Side-chain choices for a nanobody against a bacterial UPF0033 protein

A tyrosine on a beta strand offers its aromatic ring to a nanobody at this site on a bacterial UPF0033 domain-containing protein. An asparagine and a glutamate share its strand, with an acidic loop and a helix nearby.

Target sequence: MTAQTDPQLDTANITPDYNLEIFGESCPYPAVATLEAMESLKKGEILEVVTDCGQSINNIPPDARNHGYTMLSIEQNGPHIRYLIRR

Starting nanobody: EVQLVESGGGLVQPGGSLRLSCAASGFIFRHYVMGWFRQAPGQEREFVALIRSGSGITDYEDSAKGRFTISRDNAKNTVYLQMNSLKPEDTGVYFCAAARIVSRSAEHYAYWGQGTQVTVSS

Initially, the binder's CDR3 lies against that tyrosine, target Y18, and its neighbor N19. CDR2 meets target E21, while CDR1 reaches target E25 and Y29. All structures and outcomes here are computed, with no experiment behind them. Each candidate is built on and compared with the parent sequence, the best design so far. Residues belong to the binder unless marked as the target's.

1. G54S/R100L changes a CDR2 glycine whose backbone hydrogen-bonds to target E21 and a CDR3 arginine that hydrogen-bonds to target Y29. The predicted consequence is preserved binding, and the parent sequence stays. S54 keeps the backbone bond and rests against target E21 and F23, while L100 trades its bond for contact with target E36. Gains and losses may cancel.

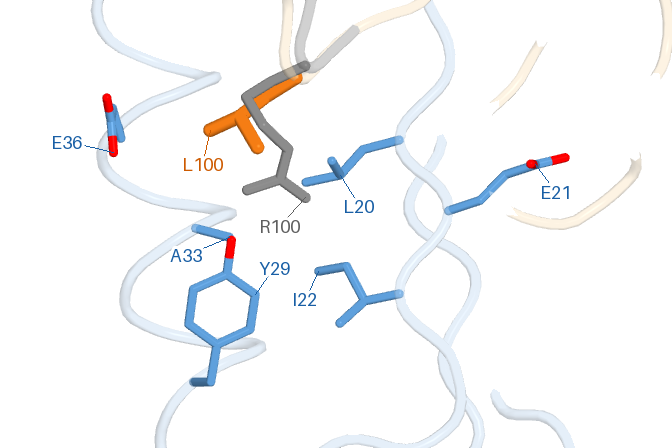
R100L near target Y29 and E36, with the old side chain gray, the new one orange and target residues blue. The close-ups each come from a single predicted structure, whose polar contacts are dashed; the text follows the consensus of the predictions, so the two can differ.

2. V102N replaces a CDR3 valine that touches target N19 and pairs with it backbone to backbone. The predicted effect on binding is a large improvement, and the mutation is kept. N102 retains those contacts, adds a hydrogen bond to the same backbone and lies against target Y18. R52 and H108 gain bonds to target N19 and S40, respectively. A small amide probably suits the strand's exposed polar groups.

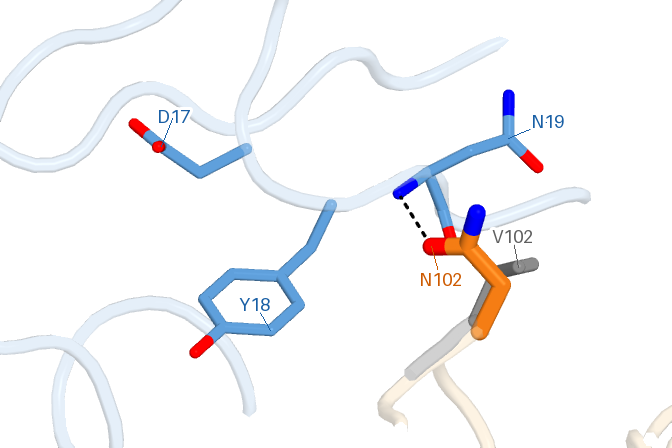
V102N beside target Y18 and N19.

3. S53K/I101L alters a CDR2 serine that grazes target E21 and a CDR3 isoleucine resting on target Y18. Prediction places it far below the parent sequence. No reliable bound arrangement emerges, so contacts cannot explain the drop.

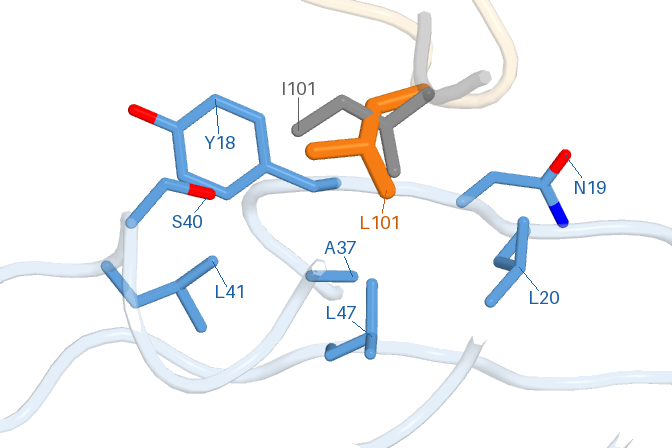
I101L among target Y18, L20 and A37.

4. R52K/H108D changes a CDR2 arginine contacting target N19 and E21, and a CDR3 histidine that touches target Y18 and bonds to the backbone of target S40. In the modelled complex, this candidate binds far less favorably than the parent sequence. Its placement is uncertain, though disturbing two anchoring loops together could be the cause.

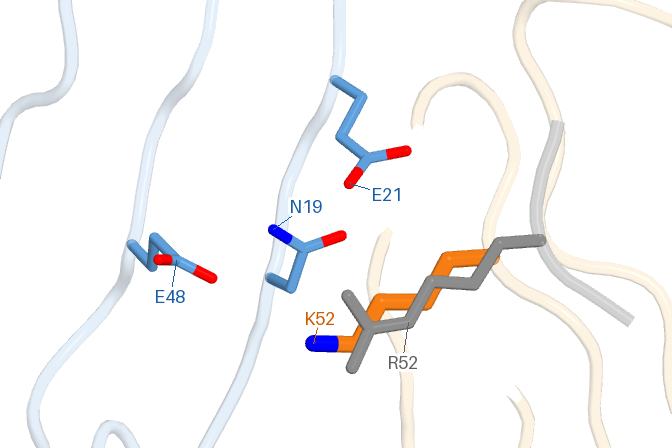
R52K near target N19 and E21.

5. S103M lengthens a CDR3 residue lying against target Y18. The computed consequence is greatly weakened binding. M103 reaches target Y18 and S40, and H108 loses its contacts with both. Methionine apparently crowds out the histidine, a reminder that a new contact can cost a neighbor its own.

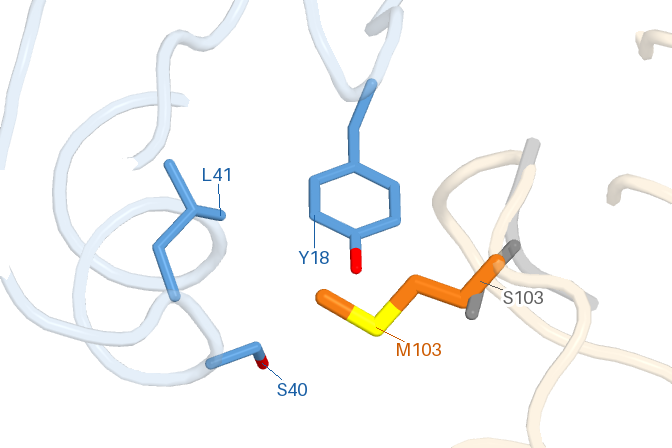
S103M beside target Y18, S40 and L41.

6. R100F/I101L changes adjacent CDR3 residues: the arginine touches target L20 and bonds to target Y29, and the isoleucine meets target Y18. The expected effect on binding is a large reduction. Without a trustworthy structure the reason stays open, although I101L is shared with candidate 3.

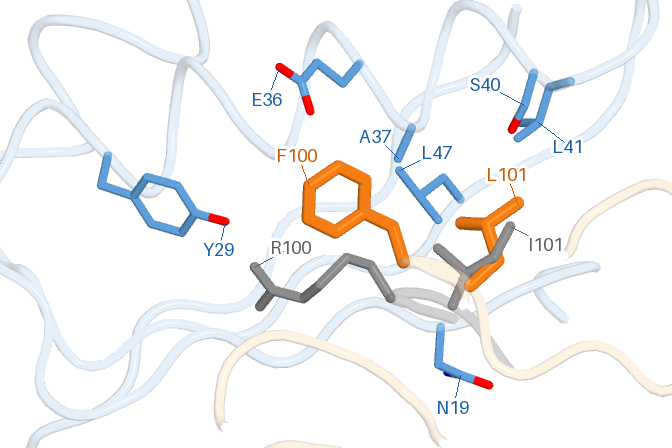
R100F/I101L near target Y29, E36 and A37.

7. H31K/S55K replaces a CDR1 histidine against target E25 and a CDR2 serine that bonds to target E21 through both backbone and side chain. The computed ranking puts it below the parent sequence. K31 forms a salt bridge with target E25, but K55 only brushes target E21, and R52 stops packing there. The loosened CDR2 grip probably outweighs the new charge pair.

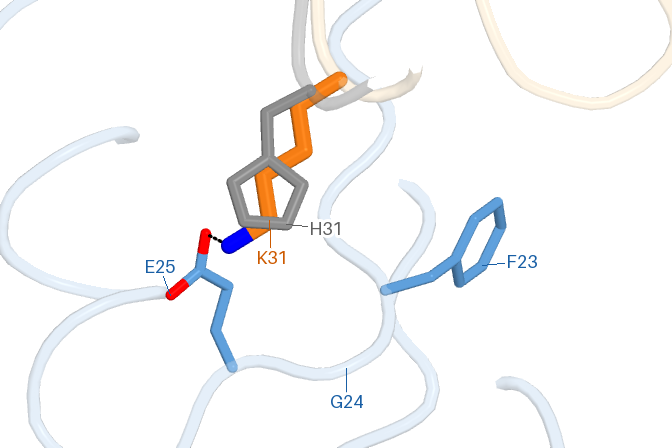
H31K beside target F23, G24 and E25.

8. R30Q/H108L changes a CDR1 arginine that now only skims target F23 and G24, and the histidine spanning target Y18 and S40. As modelled, the candidate binds far less favorably than the parent sequence. It finds no convincing position on the target, so neither mutation can be singled out.

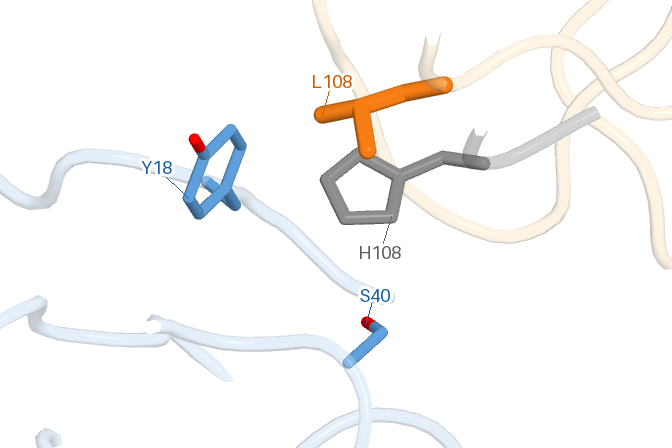
H108L near target Y18 and S40.

9. N102R/S103Y enlarges two CDR3 residues, the asparagine bonded to target N19 and the serine that lies with it against target Y18. The predicted consequence is much weaker binding. There is no dependable complex to inspect, but crowding is plausible given the result for S103M.

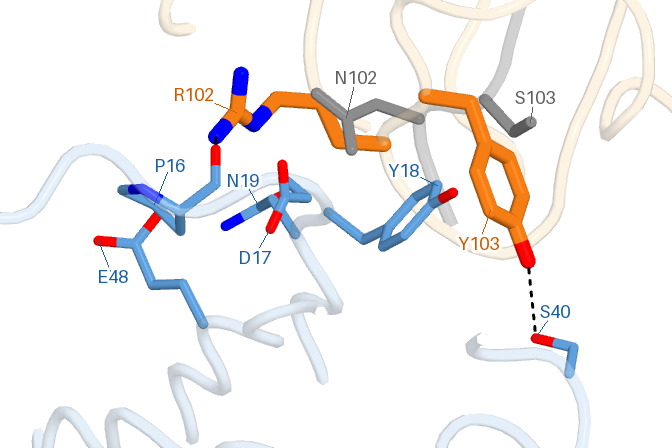
N102R/S103Y around target Y18, N19 and S40.

10. H31R/S105Y replaces the histidine against target E25 and a CDR3 serine with no consistent target contact. The computed effect on binding is an improvement, and both mutations join the parent sequence. R31 forms a salt bridge with target E25 and leans on target Y29, while Y105 hardly reaches target Y18. Arginine's charge and reach make it the likelier contributor, though neither mutation is tested alone.

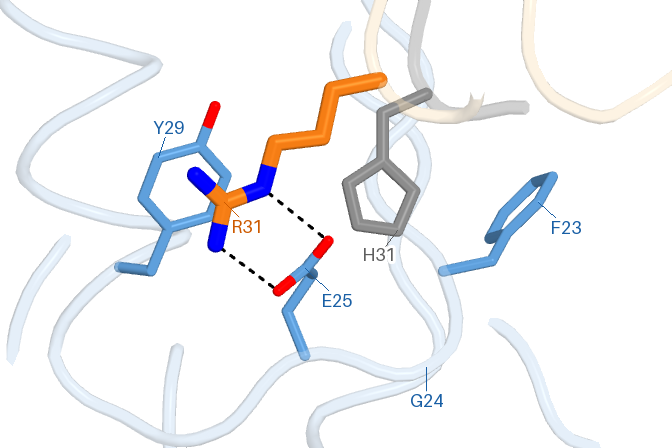
H31R beside target E25 and Y29.

11. G54D/I101L changes the glycine bonded to target E21 and the isoleucine on target Y18. Prediction ranks it far below the parent sequence. D54 keeps the backbone bond and touches target F23, but brings its negative charge close to target E21. L101 still meets target Y18, while R31, S53 and N102 lose contacts. Repulsion is a likely cause, and leucine's different branching may also unsettle CDR3.

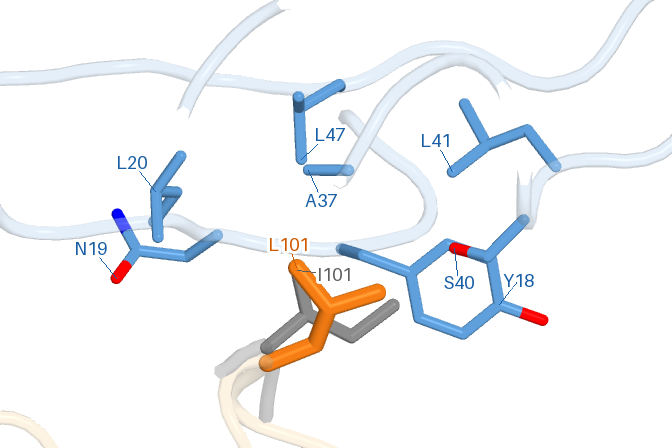
I101L near target Y18, A37 and L41.

12. S53N/R100L replaces a serine now bonded to the backbone of target E21 and the arginine contacting target L20 and Y29. In the modelled complex, it binds more favorably and becomes the parent sequence. N53 keeps the backbone bond, L100 rests against target E36, and H108 gains packing with target S40, although R52 loses its bond to target N19. CDR3 may sit better against the helix, but R100L was neutral alongside G54S, so the credit belongs to the pair.

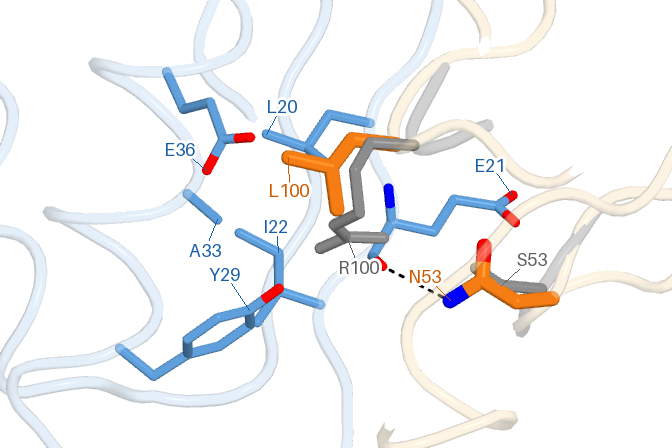
S53N/R100L near target E21, Y29 and E36.

13. R52K/N102T changes the arginine salt-bridged to target E21 and the asparagine engaging target Y18 and N19. The expected consequence is greatly weakened binding. K52 keeps the salt bridge and T102 the backbone pairing, but T102 misses target Y18 and the extra bond to the backbone of target N19. I101 gains target A37 as H108 leaves target S40, suggesting that even these modest substitutions shift CDR3.

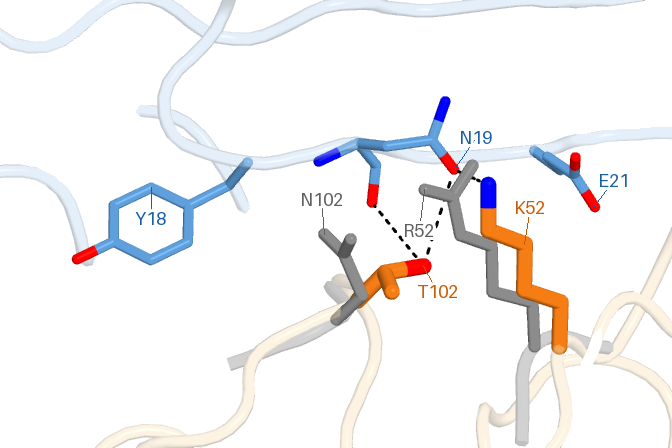
R52K/N102T beside target Y18, N19 and E21.

14. R52N/N102F replaces the same two residues along the target's Y18-to-E21 strand. The predicted effect on binding is a reduction. N52 hydrogen-bonds to target N19 and E21 but cannot form a salt bridge. F102 keeps the backbone pairing, yet loses the side-chain bond and the contact with target Y18. New packing of I101 against target A37 and Y105 against target Y18 may soften these losses.

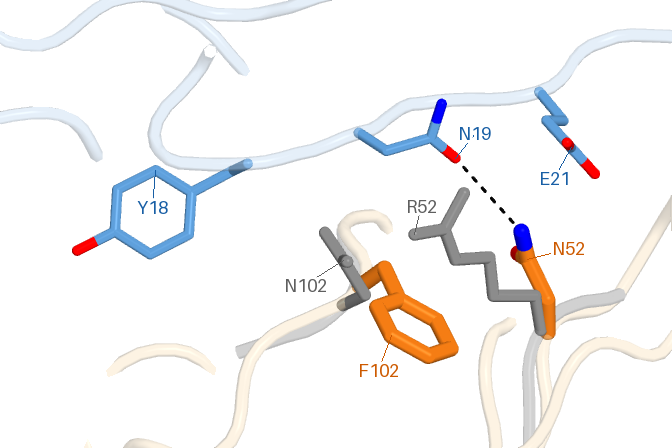
R52N/N102F beside target Y18, N19 and E21.

15. H108L changes only the histidine that lies against target Y18 and S40 and bonds to the latter's backbone. Computation places it far below the parent sequence. L108 retains target Y18 but loses target S40, and N102 slips off target Y18. Extra contacts with target N19 elsewhere do not compensate. Hydrophobic packing alone seems insufficient here.

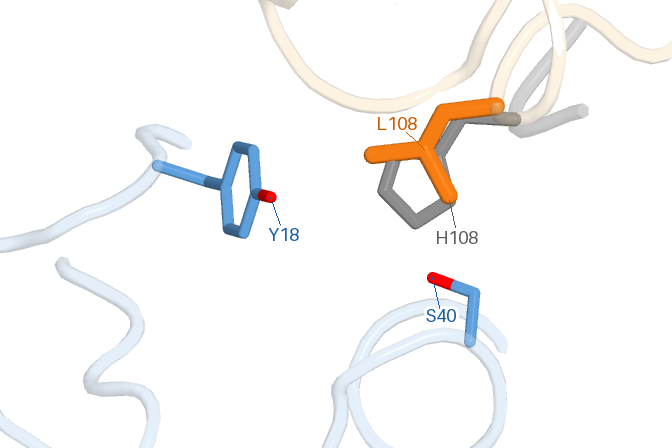
H108L beside target Y18 and S40.

16. H108D puts an acid in place of that histidine between target Y18 and S40. As modelled, it binds less favorably than the parent sequence. D108 scarcely reaches either residue, and N102 loses its backbone pairing with target N19. Like leucine, charged aspartate lacks a side-chain hydrogen-bond donor, which may explain why both fall short. The contacts do not show why aspartate costs less.

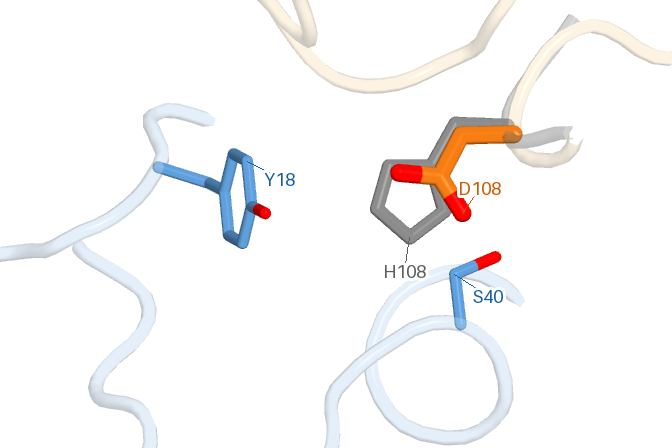
H108D beside target Y18 and S40.

The best design is candidate 12, carrying H31R/S53N/R100L/V102N/S105Y. It is predicted to bind far better than the start, with a confidently modelled interface.

Final sequence: EVQLVESGGGLVQPGGSLRLSCAASGFIFRRYVMGWFRQAPGQEREFVALIRNGSGITDYEDSAKGRFTISRDNAKNTVYLQMNSLKPEDTGVYFCAAALINSRYAEHYAYWGQGTQVTVSS

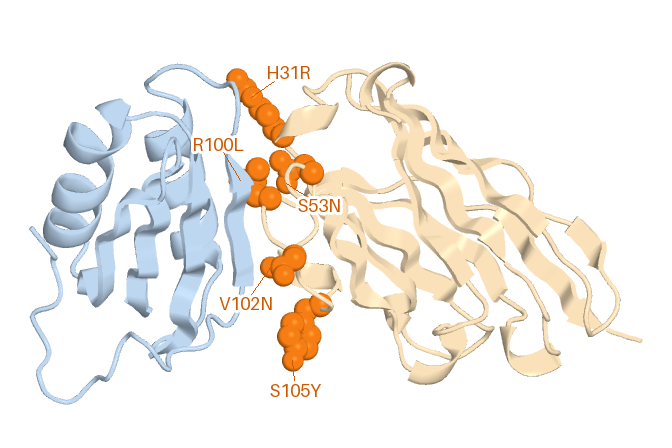
The final complex, with the target pale blue, the binder pale orange and side chains that differ from the start as orange spheres.

The predictions favor a binder that satisfies the target's backbone while surrounding target Y18. The clearest preferences are in CDR3: asparagine at 102 to bond with target N19, histidine at 108 to link target Y18 and S40, and a small serine at 103 to leave that histidine room. Isoleucine is the safer choice at 101, although leucine is only tried with other mutations.

Paired mutations give more tentative support to arginines at 31 and 52, facing target E25 and E21, and to compact N53, G54 and S55 hydrogen-bonding around target E21. R30 adds a salt bridge to target E25, and leucine is accommodated at 100 against the helix. The predictions discourage bulk at 102 and 103, an acid at 54, a long side chain at 55, and giving up the hydrogen bond at 108.